# A minibinder against a NifU N-terminal domain protein

The starting design was a 72-residue helical minibinder that laid its first two helices against a Lactobacillaceae NIF system FeS cluster assembly NifU N-terminal domain-containing protein. Nothing was measured in a lab: the structures and the effect of each edit were all computed.

Target sequence: MGLSKLDNLYRQVILEHATHPHHHGSLDDSEKTIELRNPTCGDVLKVELIMANDKVQKVAFSGTGCTISQASASMMTDEIIGKSKEEIEEMVTIFSEMVMGQEIDDDLLGEAAILEGVAQFPARIKCATLAWKAAYQAVNLEN

Starting binder: SMRYIRILRFLYRRVKRFRDRELGIEVYRAYREDVRDLEDLSEEERRQFREIKRMFRRLLRELGVREEVLDQ

Predicted structure:
């Protein structure tokens, strides 16, 4: 009874992100745009960034995908606002280690740490990482 | 188990970040029930459960939750 209640609260956060995603849409004046596809499941995500003072000022994502890829993108956009290129590169590395089953520092990923459980489902690892890979590529785009 | 410790840490961060009093009370009450039912905890798990419980109580007090609500 009580154990399922904690699980329900935990899963509601993922579902909230998937059904009411943060920063979903497009940027009118996007500076950096990356679109990636997951060839295994067909997920497609586009990430758009505007940088100011070497930090993410605005971000948006769009595309189609499963619950996990949409929730991951929503959480990723929340966490990278205000972050520098180097910080985002570190966050993506740590996120990838987490979903591969490595122990990591939870604080570095904020809400996205909820996706640690994806490591139990190898088929979903690519779904979870797609948005983070797109963000990594976007911040590494040259002007 | 370590899974529920991780869940609790996640929910703590969410309550703190968004100052979500109502979620915090729900989590704290669920935590009390869940811990009561756990029998085979390692010493490390017991330590971590005690730590997160203290963190939650402190946070909820900061958010204006009275002790009477926490003890129900």
């Amino acid at each position: 009874m009580g154990l399922s209640k904690l699980d329900n609260l935990y899963r509601q956060v993922i579902l909230e992100h998937a059904t009411h995603p943060h920063h979903h849409g497009s940027l009118d004046d996007s500076e950096k745009t990356i679109e990636l596809r997951n060839p295994t499941c067909g997920d497609v995500l586009k990430v758009e960034l505007i940088m100011a003072n070497d930090k993410v000022q605005k971000v948006a994502f769009s595309g189609t995908g499963c619950t996990i890829s949409q929730a991951s993108a929503s959480m990723m956009t929340d966490e990278i606002i205000g972050k520098s290129k180097e910080e985002i590169e570190e966050m993506v590395t740590i996120f990838s280690e987490m979903v591969m089953g490595q122990e990591i520092d939870d604080d570095l990923l904020g809400e996205a740490a909820i996706l640690e459980g994806v490591a139990q489902f190898p088929a979903r690892i690519k779904c979870a990482t797609l948005a983070w890979k797109a963000a990594y590529q976007a911040v590494n785009l040259e002007n | 188990s370590m899974r529920y410790i991780r869940i609790l840490r996640f929910l703590y961060r969410r309550v703190k970040r968004f100052r979500d009093r109502e979620l915090g009370i729900e989590v704290y009450r669920a935590y009390r029930e869940d811990v009561r039912d756990l029998e085979d905890l390692s010493e490390e798990e017991r330590r971590q459960f005690r730590e997160i419980k203290r963190m939650f109580r402190r946070l909820l007090r900061e958010l204006g939750v009275r002790e009477e609500v926490l003890d129900q």

Helix 1 supplied most of the interface. Its Tyr4, Ile7, Leu8 and Phe10 lay along target Leu3, Leu6, Asp7, Tyr10 and Val13, with Phe10 also reaching Glu111 and Ile114. Around them, binder Arg3, Arg6, Arg13, Arg14 and Arg17 paired with acidic target residues. Helix 2 set Ala30 and Asp34 against the target's N-terminal helix. Each trial was compared with the best design up to that point, called the baseline.

## The charged edge of helix 1

Trial 1 was R14M. Binder Arg14 had rested on target Val13 and formed salt bridges with Glu16 and Glu111. In this variant, the binder's predicted hold on the target was weaker. No reliable pose emerged, but methionine offers a long nonpolar chain without a charge, so the lost charge pairing was a likely cause.

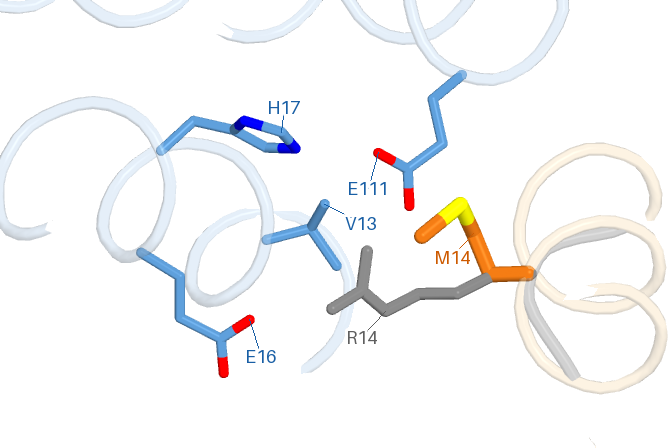
R14M laid onto the baseline pose near target Val13, Glu16 and Glu111, with the old side chain gray, the new one orange and target residues blue. Here and below, any dashes link polar atoms that lie close in one sampled model; the discussion ignores those that don't recur across predictions.

Trial 2 made R13K+R17D. Binder Arg13 had bridged to target Asp106 and Asp107, and Arg17 to target Glu79. The computed verdict was a loss, and the binder's placement became uncertain. An aspartate facing Glu79 could have been repelled, and lysine may have spanned the target's aspartates less well, but the two effects could not be separated.

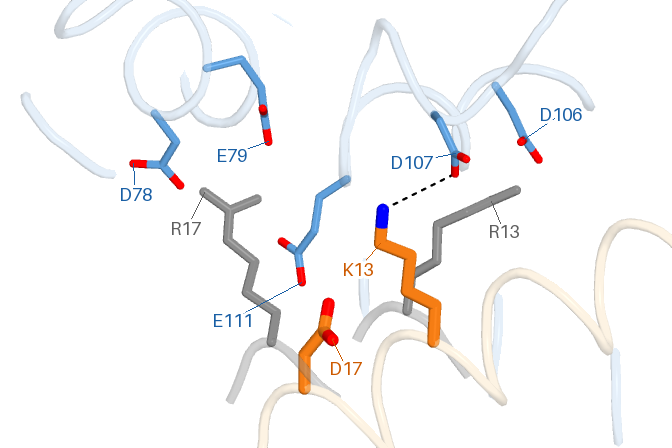
R13K+R17D beside target Glu79, Asp106 and Asp107.

Trial 3, R13V+F18Y, replaced the same aspartate-binding Arg13 along with binder Phe18, which only grazed target Glu111. According to the prediction, this variant bound far worse than the baseline, and it gave no dependable pose. Short, neutral valine cannot form salt bridges, which offered a plausible explanation, although the tyrosine may also have contributed.

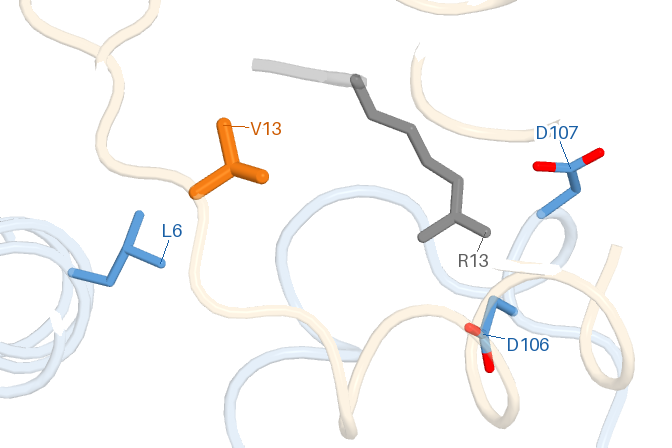
R13V laid onto the baseline pose, with target Asp106 and Asp107.

## Along the target's N-terminal helix

Trial 4 was E33Q, at a helix 2 glutamate that had no consistent contact with the target. With the edit in place, predicted binding stayed about level. Gln33 merely brushed target Lys5, so charge at this position seemed to matter little in this design. The starting sequence remained the baseline.

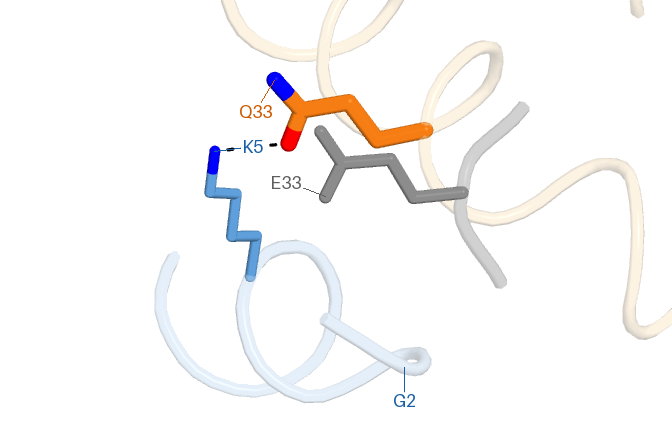
E33Q near target Gly2 and Lys5.

Trial 5, L11F, changed a helix 1 leucine that only just reached target Leu6 and Leu9. In the L11F variant, the modelled hold was stronger, and it became the baseline. Phe11 packed against target Leu9, Tyr10 and Val13, suggesting that the larger ring covered hydrophobic surface that leucine had left open. Nearby contacts shifted too: binder Ile7 picked up target Leu6, while binder Arg14 lost its bridge to Glu16.

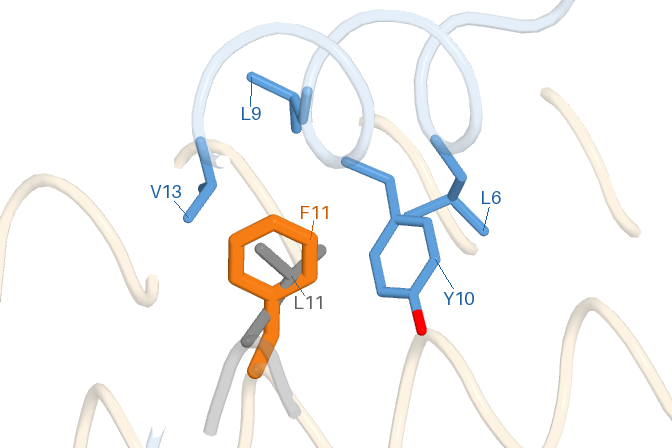
L11F with target Leu6, Leu9, Tyr10 and Val13.

Trial 6, F11N, exchanged that ring on target Leu9, Tyr10 and Val13 for a small amide. The predicted verdict was a large loss, with no trustworthy pose to inspect. Asparagine was probably too short and polar for the patch, since burying an amide without hydrogen-bond partners is costly. That fitted the preference for phenylalanine over leucine.

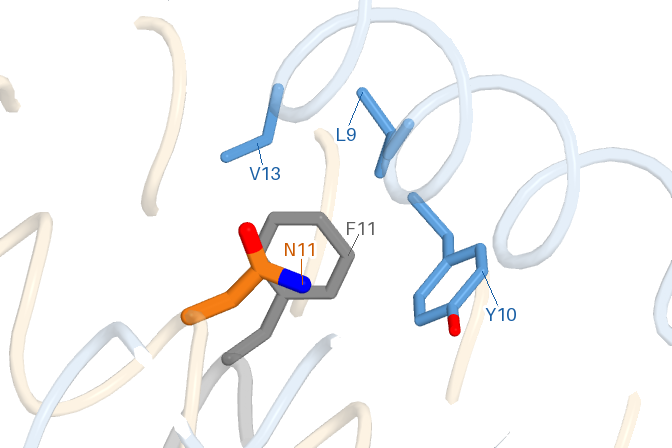
F11N with target Leu9, Tyr10 and Val13.

Trial 7 was A30I, at a helix 2 alanine that sat against target Lys5 and Leu6. The variant was predicted to bind far worse than the baseline. It could not be placed with confidence, so any reason was tentative, but the branched side chain may not have fitted where helix 2 then lay.

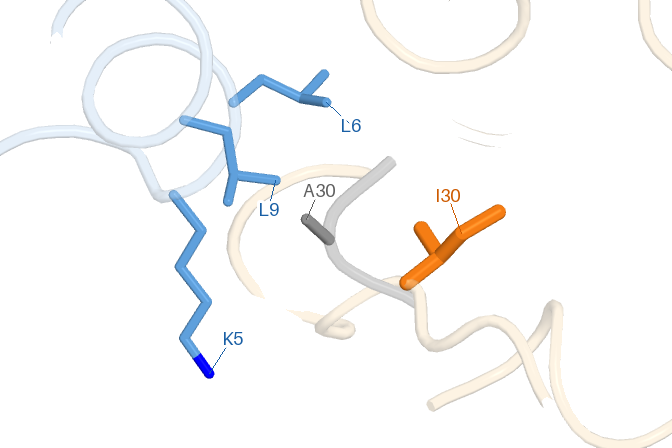
A30I laid onto the baseline pose, with target Lys5, Leu6 and Leu9.

Trial 8, E26R, reversed the charge of a binder residue that leaned on target Leu9. With E26R in place, computed binding held roughly level, and the edit was not kept. Arg26 skimmed target Leu9 and Gln12, while target Leu6 lost contact with binder Ala30 and Asp34 and gained it with Phe11. The position appeared peripheral enough to accept either charge.

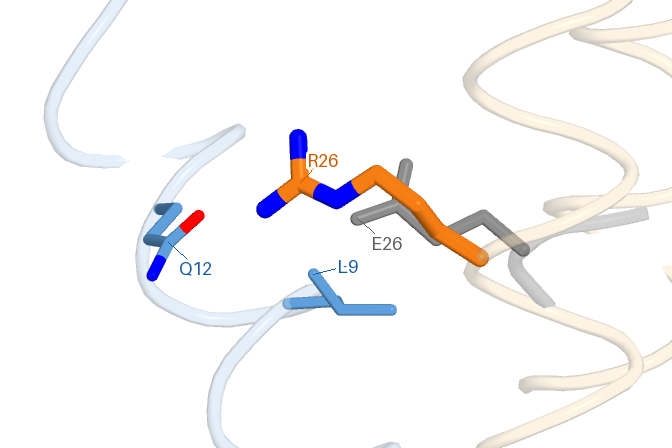
E26R near target Leu9 and Gln12.

Trial 9 was I7P, where binder Ile7 had covered target Leu6 and Tyr10. In the proline variant, the expected hold on the target was far weaker, and no convincing pose was found. Proline lacks the backbone NH needed for a helical hydrogen bond, so it probably distorted helix 1 as well as removing the isoleucine's packing.

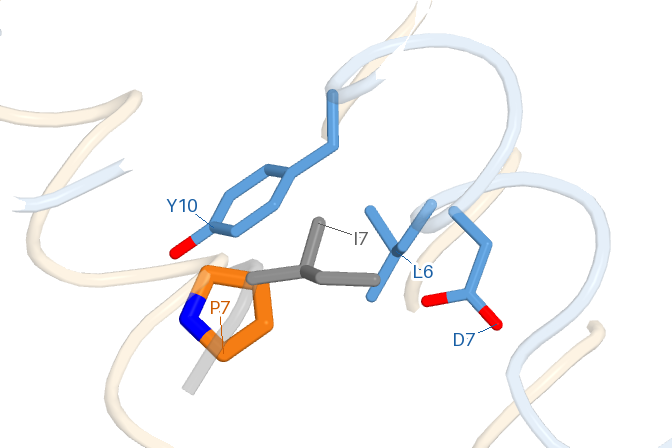
I7P with target Leu6, Asp7 and Tyr10.

Trial 10 made D34V+D37E. In the baseline, binder Asp34 lay against target Ser4, Lys5 and Leu6, hydrogen bonding to Ser4 and to the backbone of the other two. Binder Asp37 had no lasting contact. The computed verdict was a gain, and both edits joined L11F in the baseline.

Val34 now packed against target Gly2, Leu3 and Leu6. Glu37 reached target Met1 and Leu3 and hydrogen bonded to the backbone of Gly2 and Leu3, while binder Tyr4 regained target Leu3 and Asp7. Valine plausibly suited the leucines, and the longer acid may have capped the start of the target helix, where backbone NH groups lack partners. Neither edit was tried alone, so the credit went to the pair.

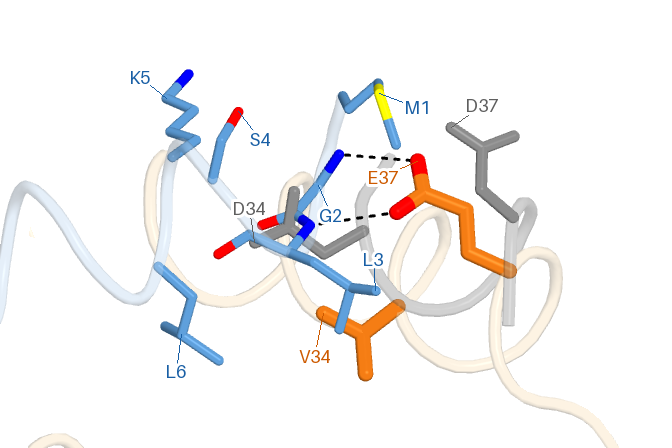
D34V+D37E beside the target stretch from Met1 to Leu6.

## The helix 1 face around Tyr10 and Glu111 of the target

Trial 11 was I7R+R46E. Binder Ile7 now rested on target Tyr10, while Arg46 on helix 3 had no regular target partner. According to the prediction, the variant bound about as well as the baseline, which was retained. Arg7 lay on target Leu6 and Tyr10 and bridged to Asp7, and Glu46 stayed out of the interface. Binder Tyr4 lost target Asp7 and binder Val34 lost Leu6, so gains and losses may have cancelled.

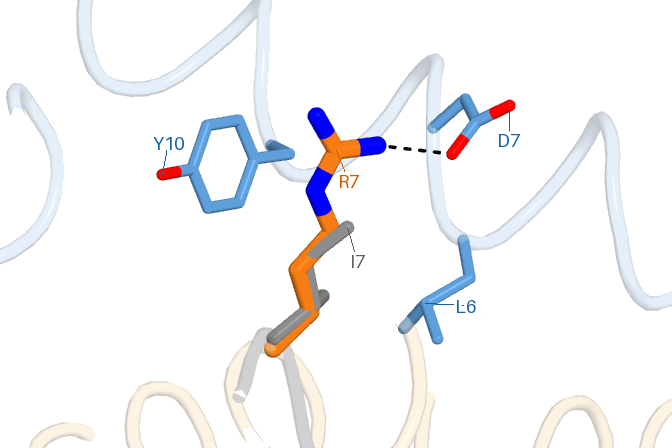
I7R with target Leu6, Asp7 and Tyr10.

Trial 12, R17Y, replaced the binder arginine paired with target Glu79. With tyrosine in place, predicted binding fell sharply. Tyr17 found no stable partner, and binder Phe10 lost contact with target Tyr10. The salt bridge probably mattered, a reading consistent with the earlier loss for R13K+R17D.

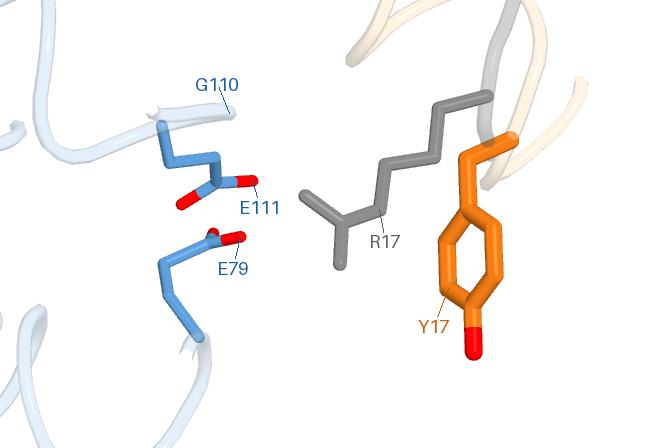
R17Y near target Glu79, Gly110 and Glu111.

Trial 13 was R14K, at the binder arginine that touched target Val13 and bridged to Glu111. In this variant, the computed hold was weaker. Lys14 kept the bridge but lost Val13, and binder Glu26 lost a bridge to target Lys5. Taken with R14M, this suggested that the position needed both arginine's charge and its reach for packing.

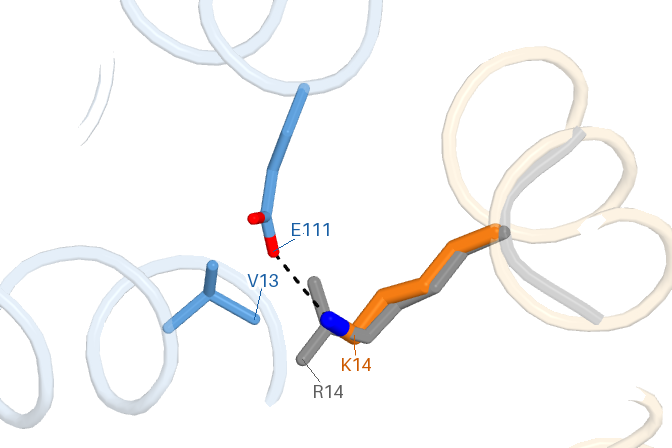
R14K with target Val13 and Glu111.

Trial 14 made I7R alone, again replacing the isoleucine on target Tyr10. The predicted verdict was neutral, and Ile7 stayed. Arg7 once more contacted target Leu6 and Tyr10 and paired with Asp7, but binder Arg3 and Tyr4 both let go of that aspartate. The arginine seemed to take over a partner that was already engaged. The result also implied that R46E had done little.

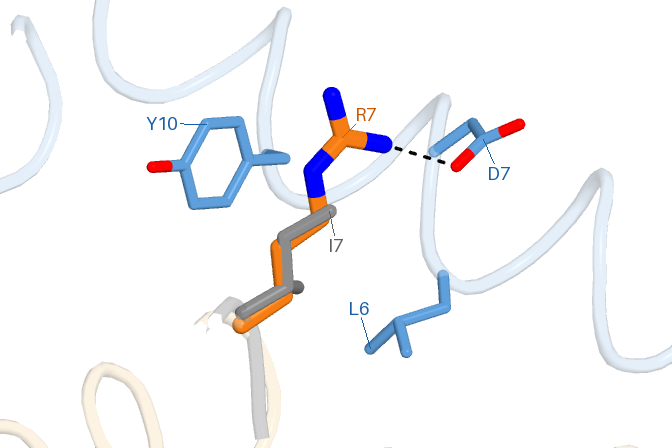
I7R alone beside target Leu6, Asp7 and Tyr10.

Trial 15, I7H, put histidine in place of the same isoleucine over target Tyr10. The prediction had this variant binding far worse than the baseline. His7 still touched Tyr10, though binder Phe10 no longer did, and binder Glu26 lost its bridge to target Lys5. Those changes did not fully explain so large a drop. Perhaps a rigid polar ring could not supply the aliphatic surface of isoleucine or of arginine's stem.

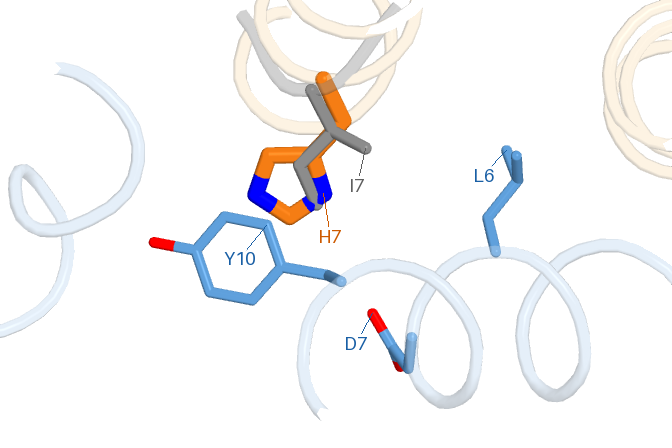
I7H with target Leu6, Asp7 and Tyr10.

## Helix 2 over the target's Lys5 and Leu6

Trial 16 applied A30I to the current baseline, in which binder Ala30 still sat on target Lys5 and Leu6. With A30I in place, predicted binding rose, and the edit was kept. Ile30 contacted target Gly2, Lys5, Leu6 and Leu9. Binder Glu33 gained contact with target Lys5 and a hydrogen bond to the Gly2 backbone, and binder Phe18 settled on Glu111, although binder Tyr4 and Phe10 lost target Asp7 and Tyr10 respectively.

The same edit had caused a large predicted loss in trial 7, and the two backgrounds differed only by D34V+D37E. That pair probably changed how helix 2 met the target's N-terminus, making room for isoleucine.

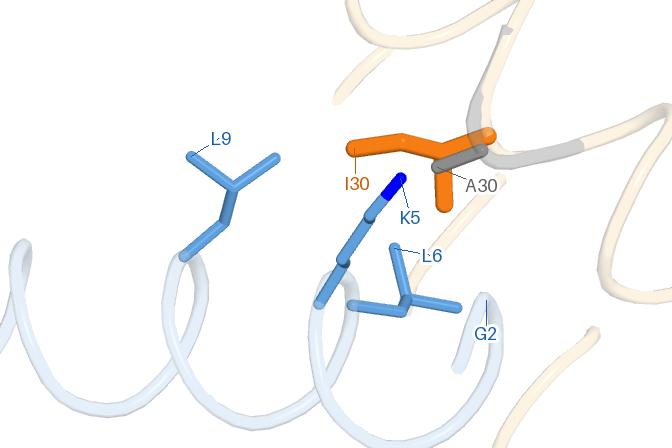
A30I with target Gly2, Lys5, Leu6 and Leu9.

## The interface as a whole

The best design of the series carried L11F+A30I+D34V+D37E. It ranked far above the start and had a confidently predicted interface.

Final binder: SMRYIRILRFFYRRVKRFRDRELGIEVYRIYREVVRELEDLSEEERRQFREIKRMFRRLLRELGVREEVLDQ

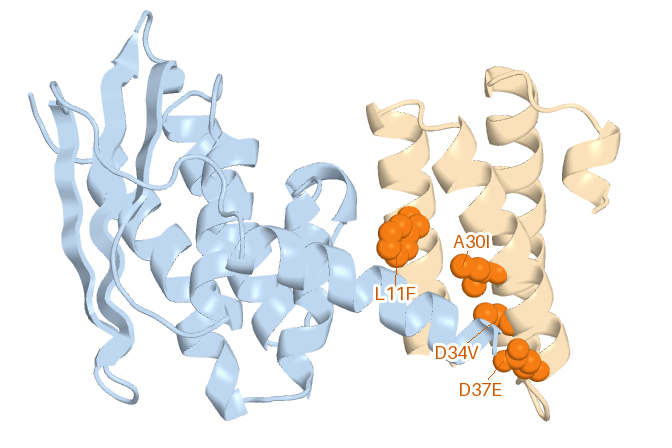
The final complex, with the target pale blue, the binder pale orange and the side chains that differ from the start as orange spheres.

For this target, the predictions favored a hydrophobic core over its Leu3, Leu6, Leu9, Tyr10 and Val13. On the binder, that meant a large nonpolar ring at position 11 and an aliphatic surface at position 7, alongside the unvaried Tyr4, Leu8 and Phe10. On helix 2 they favored Val34 together with Glu37 at the target's N-terminus, and Ile30 only once that pair was present. They also favored arginines at binder positions 13, 14 and 17, facing target Asp106 and Asp107, Glu111, and Glu79 respectively, though Arg13 was only ever changed in combination.

Binder positions 26, 33 and 46 tolerated the edits tried. The choices to avoid, by these predictions, were proline or histidine at 7, a small polar residue at 11, and replacements for those arginines, including even lysine at 14.